Student: The target is a Trm112 family protein: MKYRDLDVLVCPDCKNFPLKVWVIEKERGAGKTFAGRCEKYCAFYGLSNNLAEIDISTCEECQTYEINVGLLLCEECKRWYPILEGIPILFKAVQRNIKVEREFLRKYGDKLPKEVKVEE

The starting binder is a nanobody, numbered sequentially along its chain: QVQLVESGGGLVQAGGSLRLSCAASGRTSSISVMGWFRQAPGKEREFVAAIDWSGGSTYYADSVKGRFTISRDNAKNTVYLQMNSLKPEDTAVYYCAARLAWDLTDDPIAYLYWGQGTQVTVSS

The two are predicted to dock like this:
Amino acid sequence: MKYRDLDVLVCPDCKNFPLKVWVIEKERGAGKTFAGRCEKYCAFYGLSNNLAEIDISTCEECQTYEINVGLLLCEECKRWYPILEGIPILFKAVQRNIKVEREFLRKYGDKLPKEVKVEE
Amino acid sequence: QVQLVESGGGLVQAGGSLRLSCAASGRTSSISVMGWFRQAPGKEREFVAAIDWSGGSTYYADSVKGRFTISRDNAKNTVYLQMNSLKPEDTAVYYCAARLAWDLTDDPIAYLYWGQGTQVTVSS
Repeated sequence: MKYRDLDVLVCPDCKNFPLKVWVIEKERGAGKTFAGRCEKYCAFYGLSNNLAEIDISTCEECQTYEINVGLLLCEECKRWYPILEGIPILFKAVQRNIKVEREFLRKYGDKLPKEVKVEE
Repeated sequence: QVQLVESGGGLVQAGGSLRLSCAASGRTSSISVMGWFRQAPGKEREFVAAIDWSGGSTYYADSVKGRFTISRDNAKNTVYLQMNSLKPEDTAVYYCAARLAWDLTDDPIAYLYWGQGTQVTVSS
């Protein structure tokens, strides 16, 4: 998952944009090429405004990262979604896989922000 | 829109301790991560430590693990760096930095706001 992917992702439950990202593991991706600035939200800086003022070299640096493990948070409905093996797990609440979420919390829970709530 | 002011630098003998403070002012509600960087003469600025503002999760450079501790006091909008077992190699200007995005990173380009720096000198 790239930081840039947050420029198009919405909460699957309430459709809020943008989702906030917490990064646990990231690495530099091999062979990734520059794809330009974000249009609506810069997840690398956490900015929704003045994106044209961001130095383009920052966008080049940002696009070298691959987020492997982390969490997406909707600040409107307070739901969270794991990122595992570079894939955001964006299921609606009625379709959530509780076993996946429990395993994520078991493995990465000590690296998560304290405001992440455990739900059943 | 965020201002950062470091304090607590000075001269100390090797093996000694110092505590740095960084007071944030302005639009501090937008801060997600605070970090410390340092720059020795003739060297590139290097990462020291970072802390998640709300949750308190920490990340350290290998060169300071076990010797330095980052902490925060959210009521005072202040981050601290407790530096123990200081070595001459720790001599540098120490900078406080703020990041609005919600992840711990050692990349200085990811930090939007910077303090003026405070000098730390460790004599042998």

How does it sit?

Tutor: Mostly through CDR3. Binder W102 and L104 lie against target W22, while binder I109, A110 and L112 cover a target loop bearing F44, Y45 and L47. Every structure here, and every gain, loss or tie, is computed rather than measured.

Student: What about D52A with D103N? Binder D52 touches target W22 near the like-charged E115; binder D103 touches target V23 and hydrogen-bonds to Y3.

Tutor: Predicted binding is reduced. N103 touches target W22 and bonds to V23's backbone, but A52 has no steady contact. The lost interactions may outweigh any relief of repulsion.

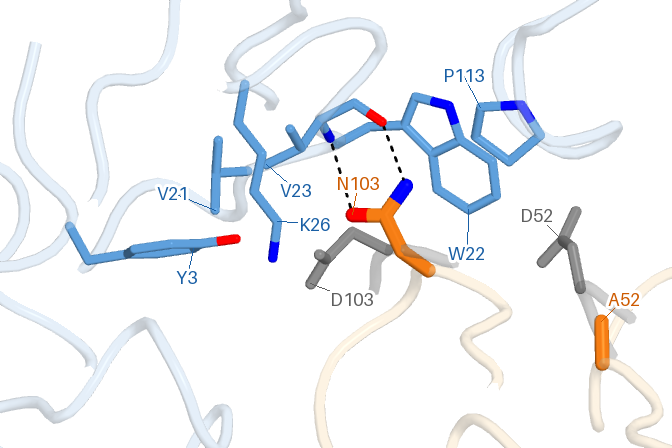
D52A and D103N, old side chains gray and new orange, with target Y3, W22 and V23 in blue. In every panel, a dashed line is a polar contact in that particular model; the text follows the consensus of the predictions, so the two can differ.

Student: And S32Y with S54H? These serines graze target K20 and E115, respectively.

Tutor: Predicted binding is essentially unchanged. Y32 hydrogen-bonds to target E75, perhaps offsetting contacts lost by binder A101 and W102. The start remains the parent.

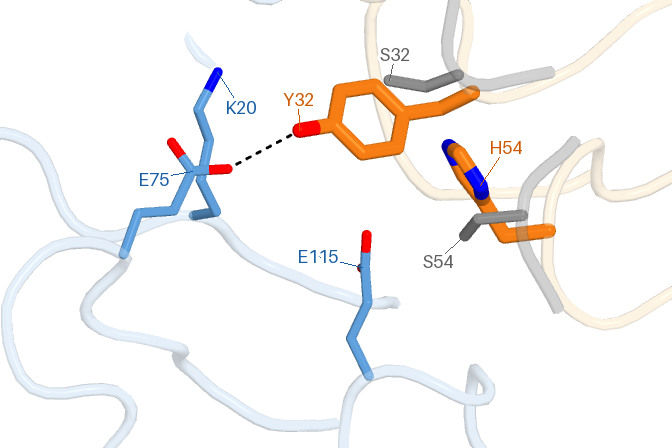
S32Y and S54H with target K20, E75 and E115.

Student: S32F with D103Y? S32 skims target K20, and D103 meets target Y3 and V23.

Tutor: Predicted affinity falls sharply. The mutant has no reliable placement, so contacts cannot explain why.

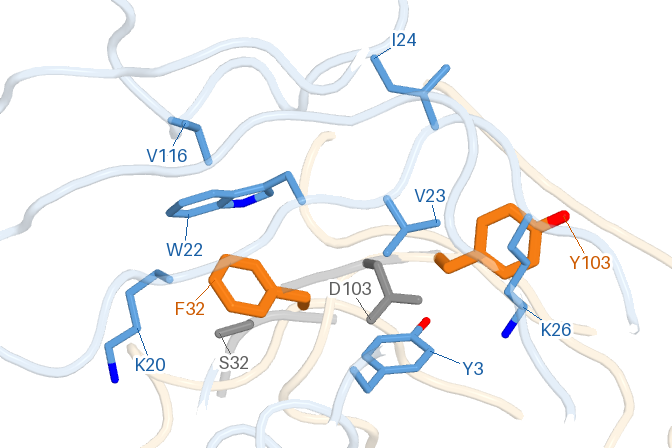
S32F and D103Y with target Y3, K20 and V23.

Student: R99G with A101S? R99 bonds to the backbone of target F44; A101 rests on target Y45 and pairs with its backbone.

Tutor: This ranks far lower, with no dependable pose. Glycine may loosen CDR3 while removing arginine's bond, but neither replacement is tested alone.

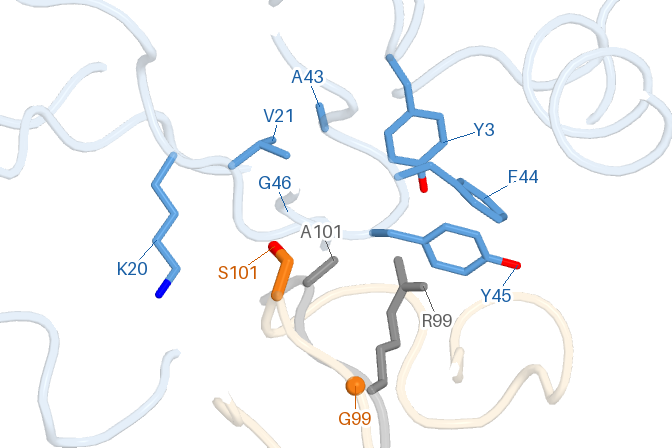
R99G and A101S near target F44 and Y45.

Student: L100F with D103R? L100 brushes target Y45 and L47, while D103 contacts target Y3 and V23.

Tutor: Predicted binding is greatly reduced, and the pose is uncertain. Both mutants with bulky residues at 103 fare badly, possibly from crowding, though each carries another replacement.

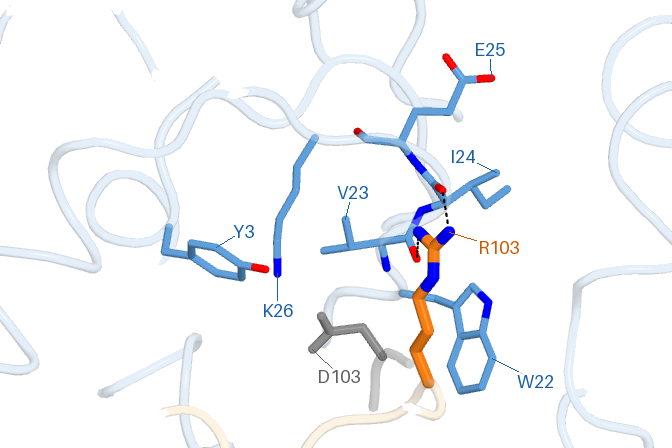
D103R with target Y3, V23 and K26.

Student: S30E with A110L? S30 has no steady contact, and A110 touches target F44.

Tutor: Predicted affinity rises, and this becomes the parent. E30 stays free, while L110 reaches target Y3, F44 and Y65. Leucine plausibly fills this aromatic hollow better, although binder D103 loses its bond to target Y3.

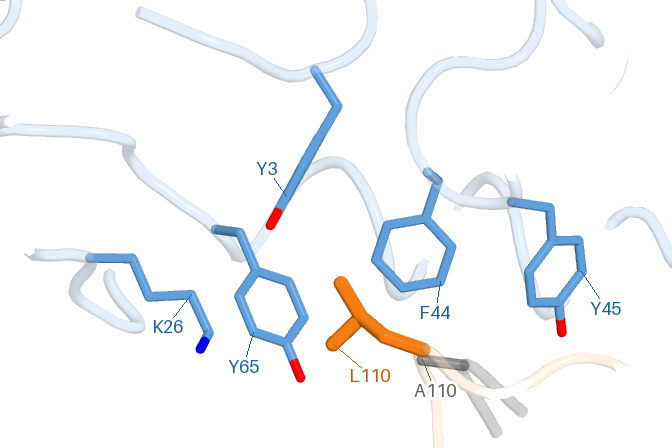
A110L among target Y3, F44 and Y65.

Student: L100V with L110E? L100 now lies on target G46 and L47, and L110 in that hollow.

Tutor: Predicted affinity is much lower. V100 touches target Y45 and G46. E110 forms a salt bridge with target K26 and bonds to Y65, but binder T105 and D107 lose their bonds to those residues. Burying a charge merely to swap partners may be costly.

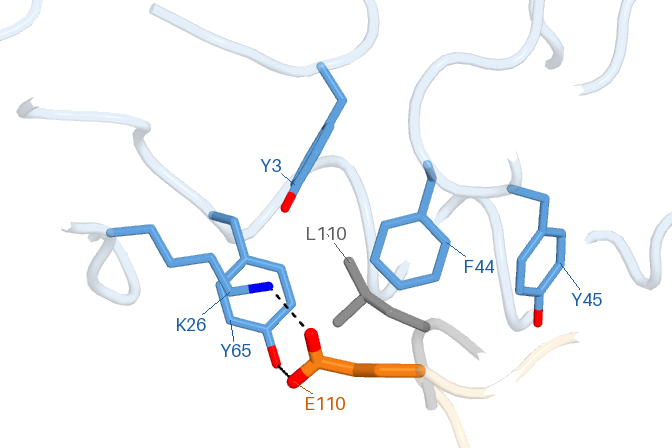
L110E with target K26, F44 and Y65.

Student: D52F with L112V? D52 sits near target E115; L112 covers target Y45 and L47.

Tutor: The mutant ranks far lower. F52 meets target W22 and E115, but binder W102 loses target W22, and V112 misses target L47. Phenylalanine may displace its neighbour, and valine may be too short.

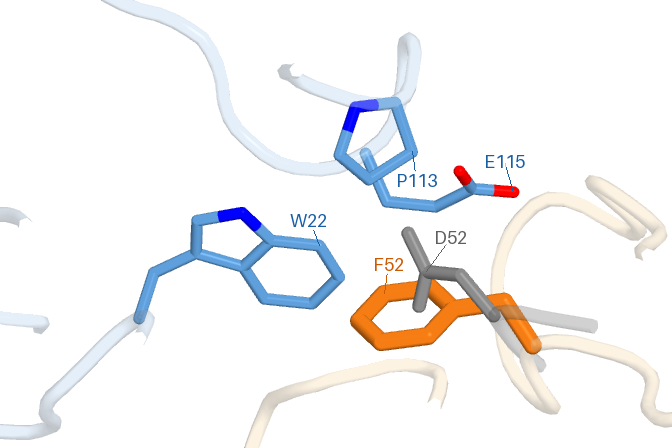
D52F with target W22, P113 and E115.

Student: D106L with Y111I? Neither original residue steadily touches the target.

Tutor: Predicted binding is sharply reduced, with no trustworthy pose. Contacts offer no explanation; these residues might support CDR3's shape.

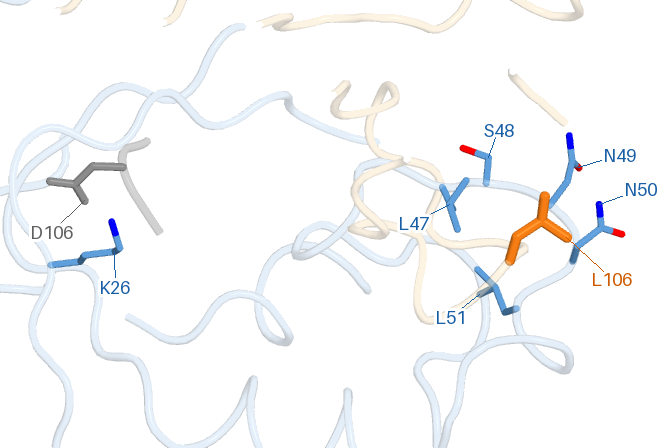
D106L overlaid on the parent's pose, with target K26, L47 and N49.

Student: S32D with L110A? S32 grazes target K20, and L110 contacts target Y3, F44 and Y65.

Tutor: It ranks about level, so the parent stays. D32 gains a salt bridge to target K20, while A110 keeps only target F44. The effects may cancel.

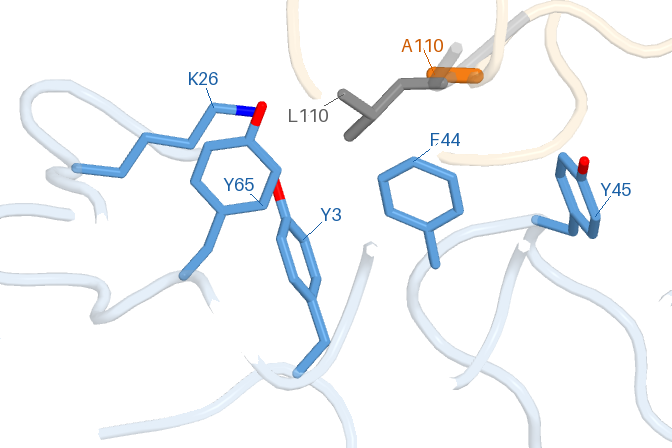
L110A with target Y3, F44 and Y65.

Student: D52L with L100P? D52 neighbours target E115, and L100 rests on target G46 and L47.

Tutor: Predicted binding is greatly improved, and both carry forward. L52 lies against target W22, and P100 against target Y45 and L47. Binder W102 and D103 gain bonds to the backbone of target V21 and V23. Leucine probably relieves charge repulsion and proline may stiffen CDR3, but their shares are unknown.

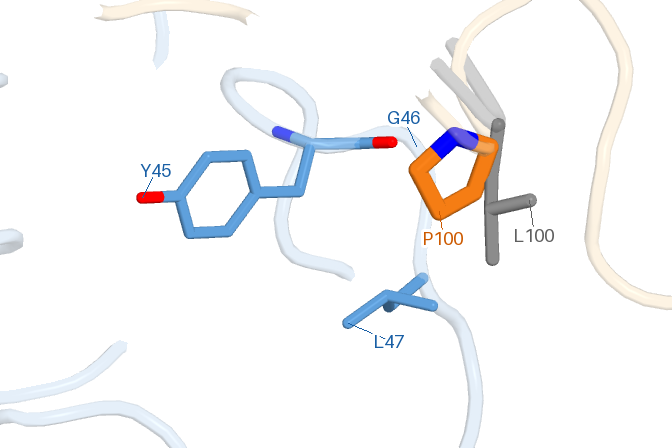
L100P beside target Y45, G46 and L47.

Student: R27K with L112F? R27 brushes target N50; L112 covers target Y45 and L47.

Tutor: Predicted affinity is about the same, and neither is kept. K27 has no steady contact, and F112 covers the same pair, so the ring apparently adds little.

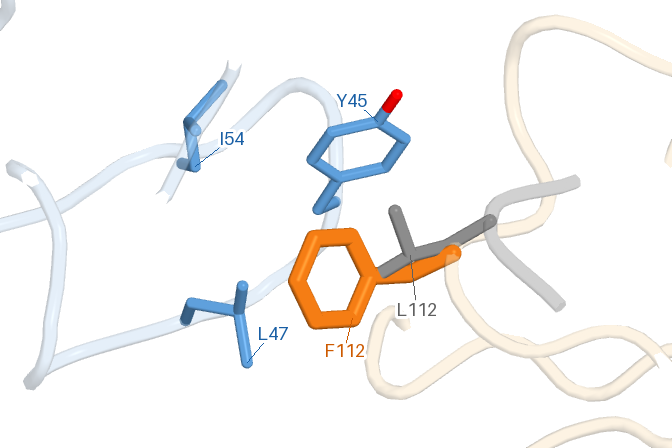
L112F beside target Y45 and L47.

Student: W102I with L104F? W102 spans target K20, V21, W22, L73, P113 and V116; L104 touches target W22.

Tutor: This ranks higher and becomes the parent. I102 keeps only target K20, V21 and W22, and F104 stays on W22. Binder L52 gains target P113 and E115, and binder S57's backbone bonds to E115. A smaller residue at 102 may let CDR2 approach.

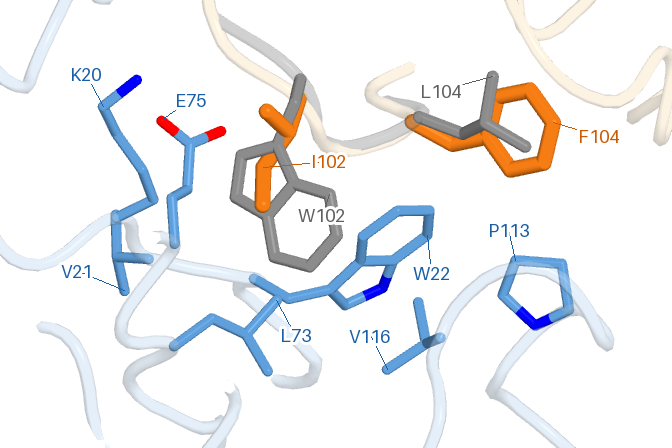
W102I and L104F with target K20, V21, W22 and P113.

Student: L110I with Y113F? L110 now rests on target F44, and Y113 skims target L47.

Tutor: Predicted affinity falls steeply. Without a credible pose the cause is unclear, but conservative replacements evidently can matter.

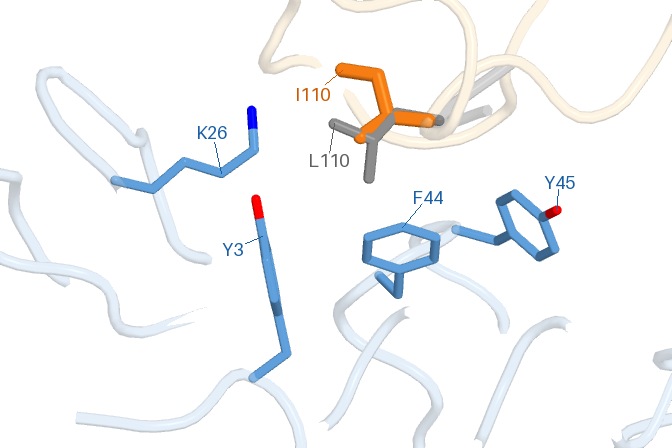
L110I with target Y3, F44 and Y45.

Student: L52I with F104L? L52 touches target W22, P113 and E115, and F104 shares W22.

Tutor: Predicted binding is reduced. Both residues keep their partners, so contacts don't explain it; side-chain shape may matter.

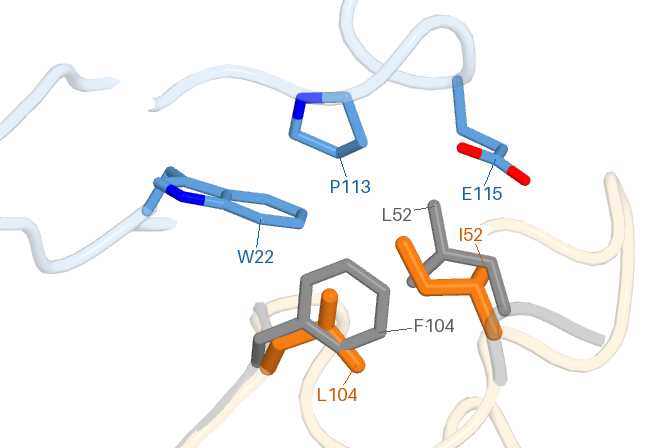
L52I and F104L with target W22, P113 and E115.

Student: Which design is best overall?

Tutor: The one carrying S30E, D52L, L100P, W102I, L104F and A110L, with predicted affinity far above the start: QVQLVESGGGLVQAGGSLRLSCAASGRTSEISVMGWFRQAPGKEREFVAAILWSGGSTYYADSVKGRFTISRDNAKNTVYLQMNSLKPEDTAVYYCAARPAIDFTDDPILYLYWGQGTQVTVSS

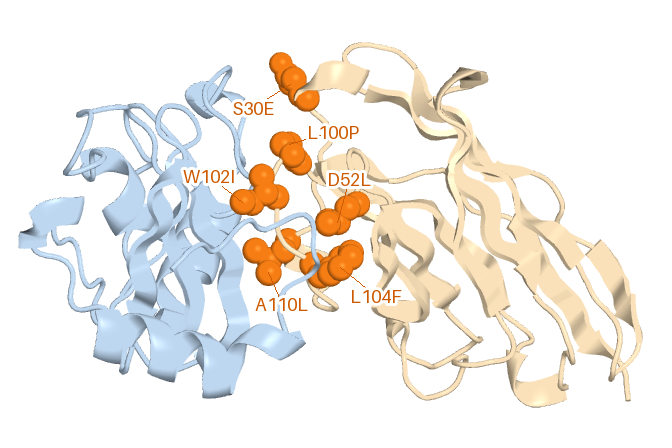
The final complex, target pale blue and binder pale orange, with changed side chains as orange spheres.

Student: What does this target want from a binder?

Tutor: The predictions favor hydrophobic cover on two patches. Around target W22, they favor binder leucine at 52, isoleucine at 102 and phenylalanine at 104. Along target F44 to L47, they favor binder proline at 100, isoleucine at 109, leucine at 110, and leucine or phenylalanine at 112. Hydrogen bonds complete the fit: binder R99, A101 and D103 to the target's backbone, D107 to target Y65, and CDR2 to target E115.

Because replacements come in pairs, the warnings are tentative: avoid negative charge at binder 52 or 110, bulk at 103 and glycine at 99, and be wary of altering D106 and Y111, even though they lack steady contacts.